The target is a DUF1540 domain-containing protein from Eubacteriales, and the sequence used here may represent a single domain of it.

Target sequence: MATLSCGVHSCAHNKEHHCCLESIKVGGSHAETSSQTNCKSFDERDGSMSSMNMEINPNMAIGCSAVNCMYNENQRCVSNYVDIEGQNSCTECSSFVPKGY

The site spans several strands and their neighboring loops. The strands present Tyr81 and the acidic residues Asp83, Glu85 and Glu92, while the loops supply exposed backbone around Ser94 and nonpolar surface at Met70, Tyr71, Val97 and Tyr101. The binder is a 122-residue nanobody that meets this site with its three binding loops, CDR1 to CDR3, and part of its framework.

Starting binder sequence: EVQLVESGGGVVQPGGSLRLSCAASGFTSRISNEHWYRQAAGIERELIASIRYDGRINYADSVKGRFTISRDNSENTMYLQMNSLRAEDTGLYYCVKHIFLPGPRAYGEEVWGQGTLVTVSS

Predicted structure:
Amino acid sequence: MATLSCGVHSCAHNKEHHCCLESIKVGGSHAETSSQTNCKSFDERDGSMSSMNMEINPNMAIGCSAVNCMYNENQRCVSNYVDIEGQNSCTECSSFVPKGY
Amino acid sequence: EVQLVESGGGVVQPGGSLRLSCAASGFTSRISNEHWYRQAAGIERELIASIRYDGRINYADSVKGRFTISRDNSENTMYLQMNSLRAEDTGLYYCVKHIFLPGPRAYGEEVWGQGTLVTVSS
């Protein structure tokens, strides 16, 4: 479980730089840098949804296929804080730190 | 305790430039990602620029080519150089640090400054 910061304001689930989903998945099974990861739960905002009617999830469950991240254990993120950045569908996990760092 | 103080905001005409500074105190972590957010009246805060601990920089499309983020680790200070300012750049500008420790039980901390106002008007 983690606090999630999300700078992807085009995502339908984004509310005040946080996420309203119960859980997310981070992709990038072959990632060696943060730019090779992505948020697989991204959903482009279509203008009809209002983030003001959703509640921020303070304890995010994060699945993660980026096995080279030092915070990845059994395809789960074990960090207590995760940062997602990007524009539209070009997302990344900015908290990614390669093993051995 | 980490604290952030922004400065450099002010009133400027369209096409003008400003340089924002974000001074950090109490910082003890070796790893941080650093961000600038802005908030126009009645709008949610928008991430506009970031610089990762490894030096990778990202910009929102709305500011790319006009704004430049940088930092001086020896002074614990981050900067945002804003050029070719437009009326839509008006807002309250926040610096944010995401501080975390490496390791299997790593944890993070999000620290926000109080903001510095930028007004672009003719």
């Amino acid at each position: 479980m983690a606090t999630l910061s999300c700078g992807v304001h085009s995502c339908a689930h984004n509310k005040e730089h946080h996420c309203c989903l119960e859980s997310i998945k981070v992709g990038g099974s072959h990632a060696e840098t943060s730019s090779q990861t992505n948020c697989k739960s991204f959903d482009e905002r279509d203008g009809s949804m209002s983030s003001m009617n959703m509640e921020i999830n303070p304890n995010m469950a994060i699945g993660c296929s980026a096995v080279n991240c030092m915070y990845n254990e059994n395809q789960r993120c074990v960090s207590n804080y995760v940062d997602i950045e990007g524009q539209n569908s070009c997302t990344e996990c900015s908290s990614f730190v390669p093993k051995g760092y | 305790e980490v604290q952030l103080v922004e400065s450099g905001g002010g009133v400027v005409q369209p096409g003008g430039s400003l340089r924002l500074s974000c001074a950090a105190s109490g910082f003890t972590s070796r790893i941080s990602n650093e961000h600038w957010y802005r908030q126009a009246a009645g709008i949610e805060r928008e991430l506009i620029a970031s610089i990762r601990y490894d030096g990778r920089i990202n910009y929102a499309d709305s500011v790319k080519g006009r704004f430049t983020i940088s930092r001086d680790n020896s002074e614990n200070t981050m900067y945002l150089q804003m050029n070719s300012l437009r009326a839509e750049d008006t807002g309250l500008y926040y610096c944010v640090k995401h501080i975390f420790l490496p390791g299997p039980r790593a944890y993070g901390e999000e620290v926000w400054g109080q903001g510095t106002l930028v007004t672009v008007s003719s």

All structures and effects on binding described here are computational predictions, and none has been measured.

The first edit, G108Y, places a large aromatic side chain in CDR3, where the backbone of Gly108 hydrogen bonds to target Asn80. The G108Y variant shows reduced predicted binding relative to the starting design, and the edit is dropped. No reliable bound arrangement emerges, so the cause is uncertain, although the loop may need the small size or flexibility of glycine to approach the target.

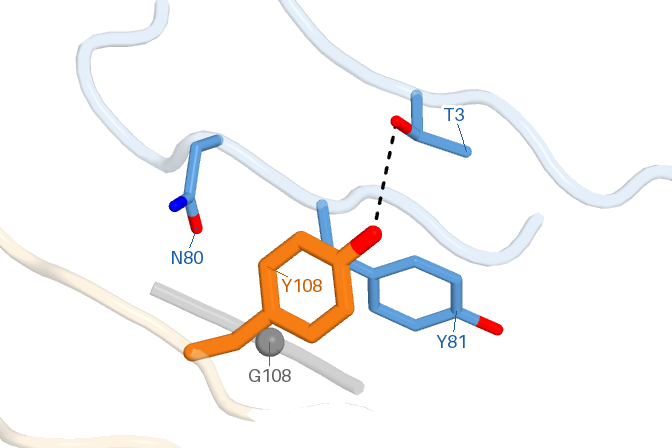
The G108Y edit with target Thr3, Asn80 and Tyr81, showing the old residue in gray, the new side chain in orange and target residues in blue. Each close-up shows one of several predicted models, with close polar atoms joined by dashes; some don't hold up in repeat predictions, and the text doesn't count them.

N33S shortens a CDR1 asparagine that hydrogen bonds to the backbone of target Ser94. The computed result is a large loss of binding relative to the starting design. The variant cannot be placed on the target with confidence. Serine can also form hydrogen bonds, but it may be too short to reach the same partner.

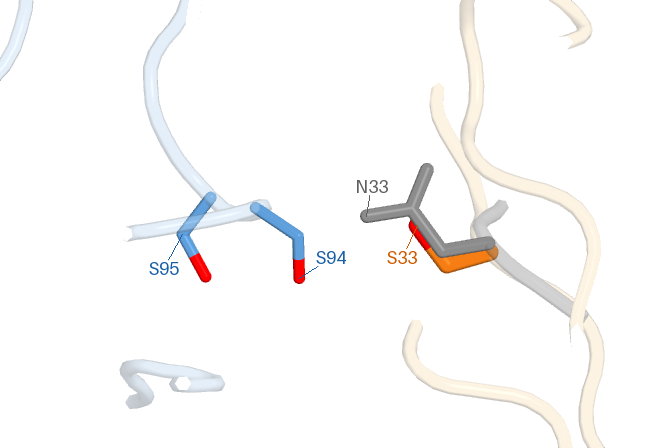
The N33S edit with target Ser94 and Ser95.

N58K introduces a positive charge in CDR2, where Asn58 only grazes target Glu85 and Glu92. The predicted affinity conferred by N58K trails that of the starting design. The modelled complex is too uncertain to show why, but nearby acidic residues are evidently no guarantee that a lysine will be favored.

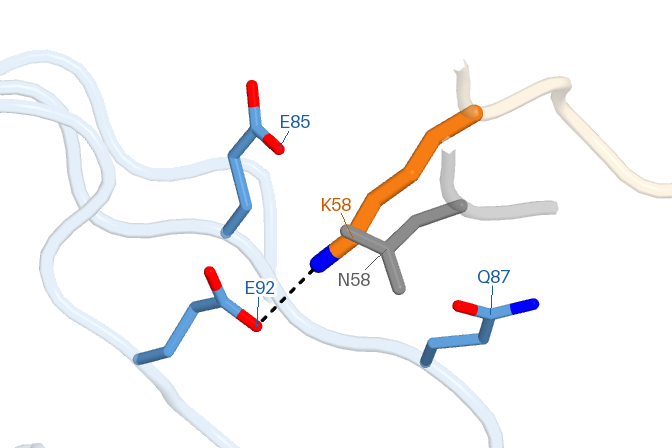
The N58K edit with target Glu85, Gln87 and Glu92.

G103S adds a small polar side chain to a CDR3 glycine in marginal contact with target Met70 and Tyr71. The variant shows greatly improved predicted binding and becomes the best design so far. Ser103 remains just as peripheral, and the one contact gained lies elsewhere, between binder Arg56 and target Glu92. The contacts do not explain a gain this large; one possibility is that serine restricts the loop to a shape that suits the site.

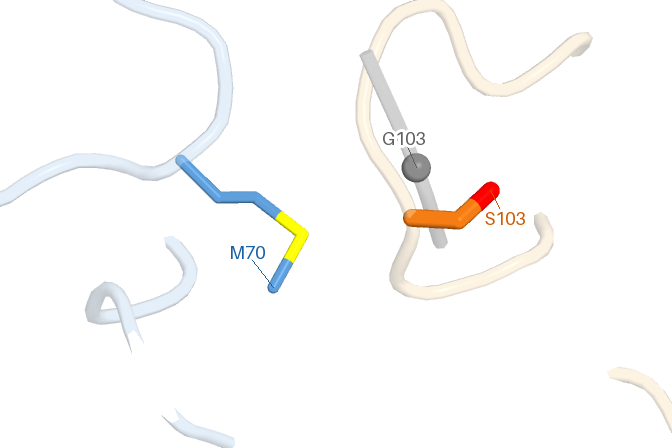
The G103S edit with target Met70.

With Ser103 in place, H98K replaces a CDR3 histidine that lies against target Tyr81 and Asp83 and hydrogen bonds to both. The result is a gain in computed binding over the best design so far, and the edit is carried forward. Lys98 still rests against both residues, now forming a salt bridge with Asp83 and a hydrogen bond to target Ser5. Nearby, binder Phe100 shifts from target Val97 to Tyr81 and Ser95. Lysine is more reliably charged than histidine, which probably makes it the better partner for the aspartate.

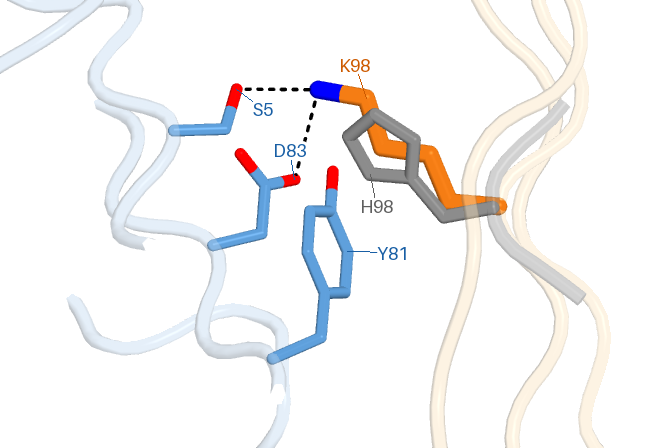
The H98K edit with target Ser5, Tyr81 and Asp83.

A106G removes the methyl group of a CDR3 alanine that nestles against target Tyr71, Val78 and Ser79. The predicted affinity falls far below that of the best design so far. Gly106 keeps only faint contact with target Tyr71, Ser79 and Asn80, and distant contacts also change, including loss of the hydrogen bond from binder His35 to target Asp83. The methyl group likely seats this part of the loop, whereas glycine leaves a gap and adds flexibility.

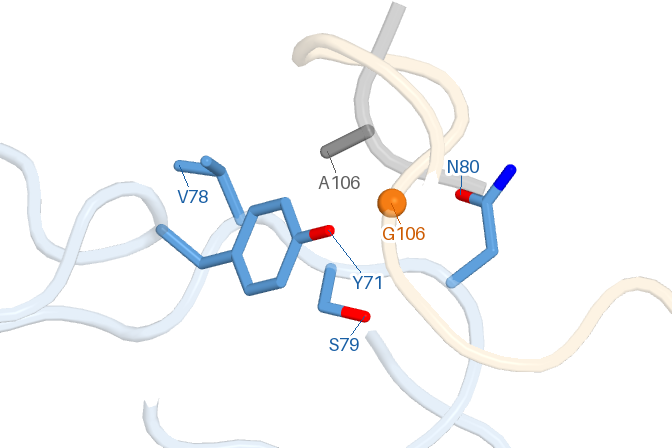
The A106G edit with target Tyr71, Val78, Ser79 and Asn80.

Y53I substitutes a branched aliphatic side chain for the CDR2 tyrosine that lies against target Val97 and Tyr101. The Y53I variant shows sharply reduced predicted binding, and its position on the target is unresolved. Hydrophobic character alone appears insufficient here, perhaps because isoleucine lacks the reach, flat face and hydroxyl of tyrosine.

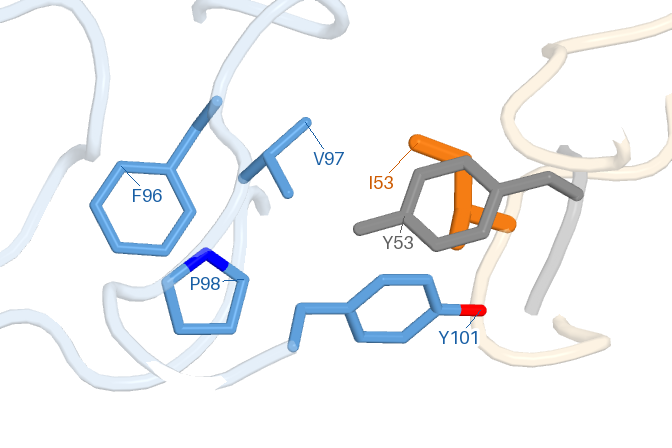
The Y53I edit with target Phe96, Val97, Pro98 and Tyr101.

K98N puts a short, neutral amide in place of the lysine that pairs with target Asp83 and contacts Ser5 and Tyr81. The computed result is a large loss of binding relative to the best design so far. Asn98 hydrogen bonds to target Tyr81 and Asp83, but the salt bridge and the bond to Ser5 are gone, and binder Phe100 leaves Tyr81. Neutral hydrogen bonds seem a poor substitute for the charge pair.

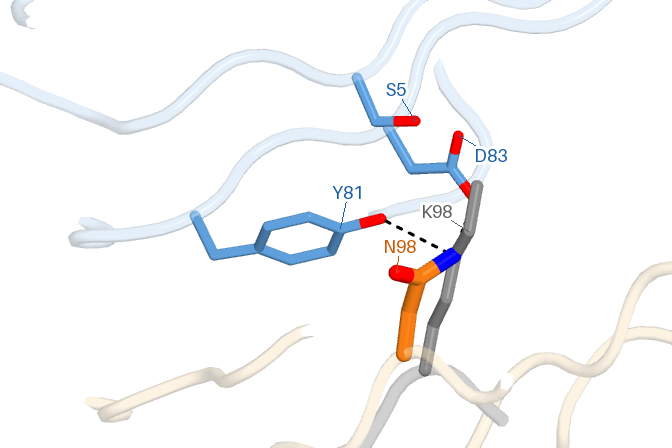
The K98N edit with target Ser5, Tyr81 and Asp83.

R52L replaces a CDR2 arginine that rests on target Ser94 and hydrogen bonds to target Ser34 and the backbone of Ser94 and Phe96. The predicted affinity conferred by R52L exceeds that of the best design so far, and the edit joins G103S and H98K. Leu52 keeps only the packing against Ser94. However, binder Arg56 takes over the bond to target Ser34, and binder Asn58 gains bonds to target Glu85 and Glu92, while binder His35 loses its bonds to Asp83 and Glu85. A compact leucine may give its CDR2 neighbors room to make polar contacts that outweigh those lost.

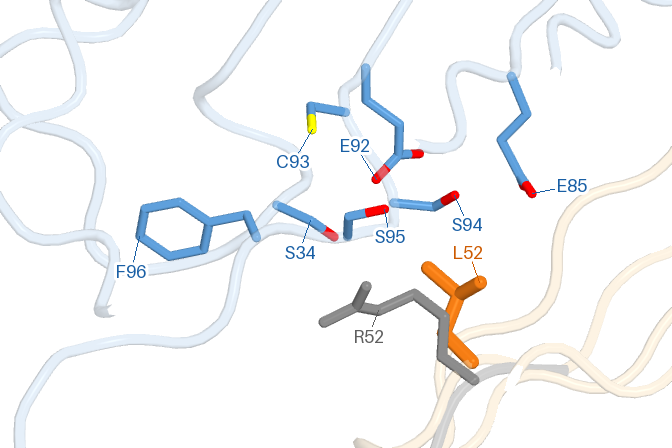
The R52L edit with target Ser34, Glu85 and the stretch from Glu92 to Phe96.

R30K preserves the charge of a CDR1 arginine that leans on target Tyr101 and hydrogen bonds to its backbone. The variant shows essentially unchanged predicted binding, and Arg30 is retained. Lys30 makes no persistent contact with the target, which suggests that the arginine's contacts contribute little.

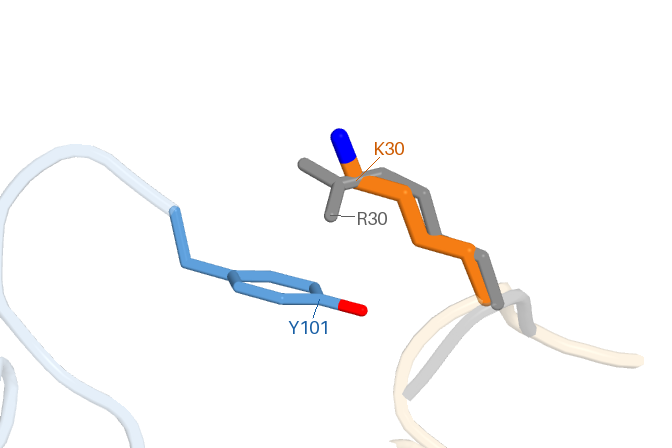
The R30K edit with target Tyr101.

P102Y exchanges the CDR3 proline that sits against target Met70 for a tyrosine. The outcome is a large loss of modelled binding relative to the best design so far. The new side chain contacts target Tyr101 instead of Met70. Proline may matter both for its own packing and for the constraint it places on the loop backbone.

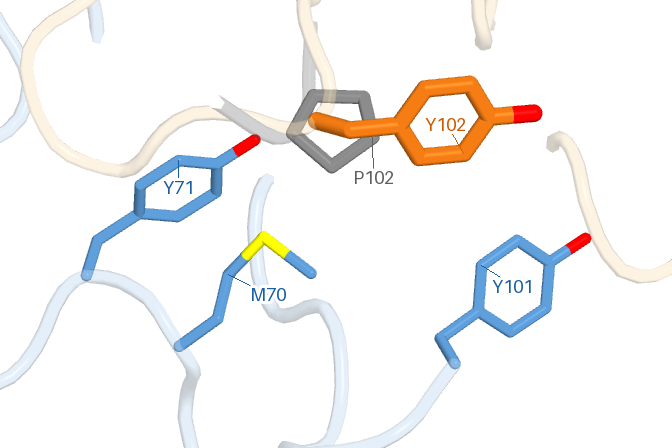
The P102Y edit with target Met70, Tyr71 and Tyr101.

K98Q replaces the lysine at target Ser5, Tyr81 and Asp83 with an amide one carbon longer than asparagine. The expected affinity trails that of the best design so far by a wide margin. No dependable model of the complex results, but the outcome suggests that a longer amide still cannot stand in for the positive charge.

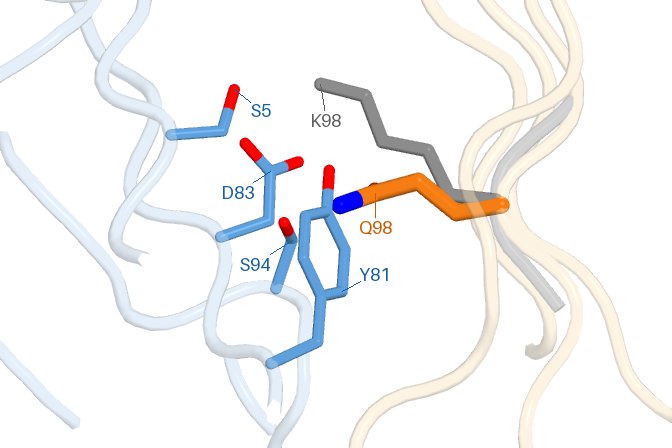
The K98Q edit, laid onto the earlier design's pose, with target Ser5, Tyr81, Asp83 and Ser94.

R56W brings a bulky aromatic ring into CDR2, where Arg56 forms a salt bridge with target Glu92, hydrogen bonds to Ser34 and touches Ser35. The R56W variant shows greatly reduced predicted binding and has no well-defined placement on the target. Tryptophan cannot supply the charge pair and is probably a poor fit for this polar patch.

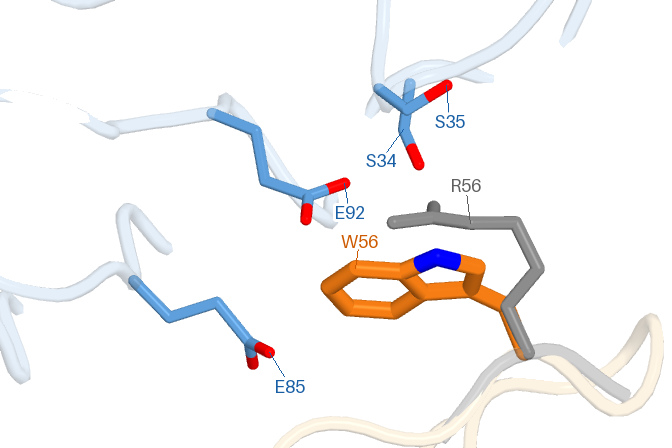
The R56W edit, laid onto the earlier design's pose, with target Ser34, Ser35, Glu85 and Glu92.

K98L puts a purely nonpolar side chain where lysine bonds to target Ser5 and Asp83 and lies along Tyr81. Computed binding suffers a large loss relative to the best design so far. Leu98 still packs against target Tyr81 and Asp83 but makes neither polar interaction, and binder Phe100 again loses contact with Tyr81. Packing alone appears inadequate, and covering the aspartate without offering it a partner may carry an added cost.

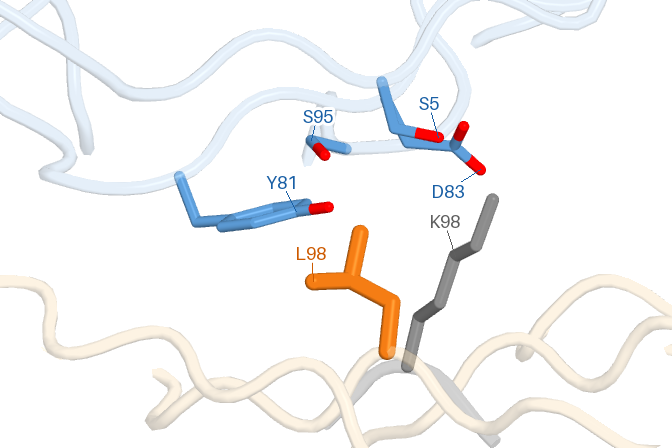
The K98L edit with target Ser5, Tyr81, Asp83 and Ser95.

K98F exchanges the same lysine, with its salt bridge to target Asp83, for an aromatic ring next to target Tyr81. The predicted affinity conferred by K98F is far below that of the best design so far. The contacts cannot be assigned with confidence, but the result agrees with the other uncharged replacements in pointing to a need for positive charge.

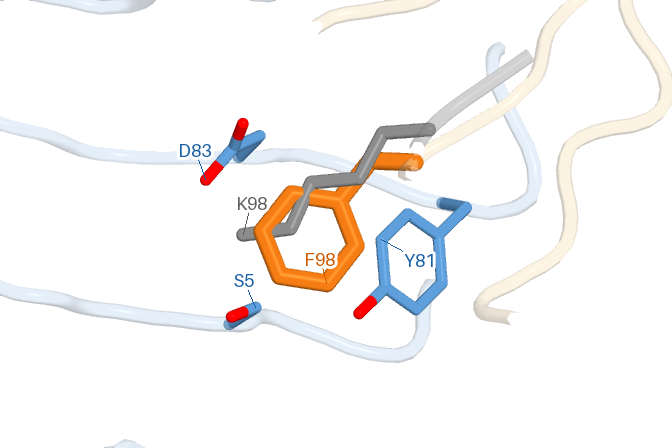
The K98F edit with target Ser5, Tyr81 and Asp83.

L52F enlarges the CDR2 leucine that rests against target Ser94. The variant shows much weaker predicted binding, so Leu52 stays. Phe52 still touches Ser94, but the contacts around target Glu85 rearrange: binder Ser50 loses its hydrogen bond to it, while binder Tyr37 gains one and Lys98 gains a salt bridge. Binder Leu47 also loses contact with target Gly7. Since leucine is favored over both arginine and phenylalanine, larger side chains here may disturb the surrounding fit.

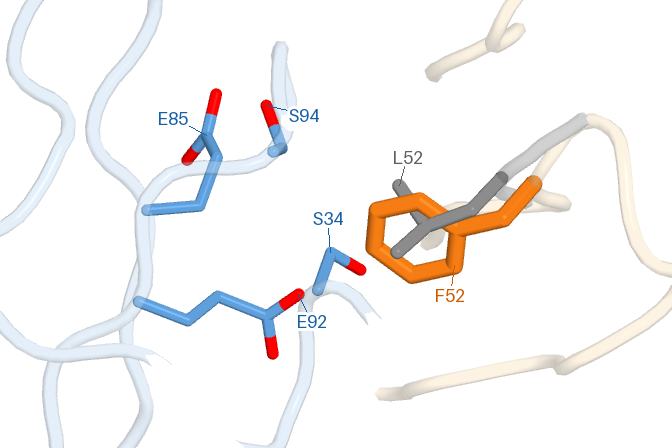
The L52F edit with target Ser34, Glu85, Glu92 and Ser94.

H35Y enlarges a CDR1 histidine that, in the best design so far, only brushes target Asp83 and Glu85. The result is a large loss of predicted binding. Tyr35 packs against target Glu85 and hydrogen bonds to it, and binder Lys98 gains a salt bridge to the same residue. In the binder framework, however, Glu44 loses its hydrogen bond and packing with target Glu16, and Leu47 separates from target Gly7. The larger ring may gain its local contacts by displacing the framework.

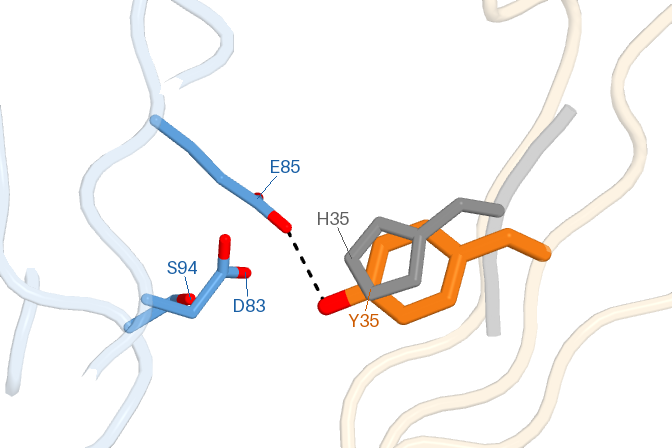
The H35Y edit with target Asp83, Glu85 and Ser94.

The best design overall carries R52L, H98K and G103S. It is predicted to bind far better than the starting design, and its interface is modelled with confidence.

Final binder sequence: EVQLVESGGGVVQPGGSLRLSCAASGFTSRISNEHWYRQAAGIERELIASILYDGRINYADSVKGRFTISRDNSENTMYLQMNSLRAEDTGLYYCVKKIFLPSPRAYGEEVWGQGTLVTVSS

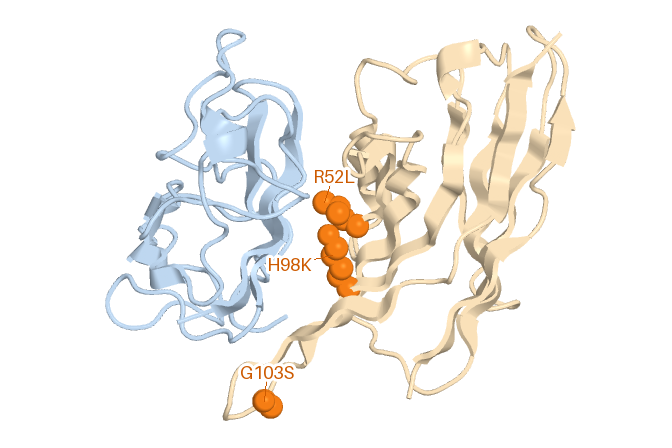
The whole final complex, with the target in pale blue, the binder in pale orange and the side chains that differ from the start as orange spheres.

Against this target, the predictions favor precisely placed positive charges: binder Lys98 opposite target Asp83, and binder Arg56 opposite target Glu92. In CDR2 they also favor a compact nonpolar Leu52 against target Ser94, an aromatic Tyr53 against target Val97 and Tyr101, and a neutral Asn58 bonding to target Glu85 and Glu92. In CDR1, Asn33 is preferred for reaching the backbone of target Ser94, while position 30 accepts either arginine or lysine. CDR3 fares best with Pro102 on target Met70, serine rather than glycine at 103, Ala106 against target Tyr71, Val78 and Ser79, and Gly108 beside target Asn80.

The predictions disfavor uncharged residues at binder position 98, lysine at 58, smaller side chains at 33, 53 and 106, and bulky aromatic replacements at 35, 52, 56, 102 and 108. An added hydrogen bond or salt bridge does not by itself signal better predicted binding, particularly when framework contacts with the target's loops are lost along the way.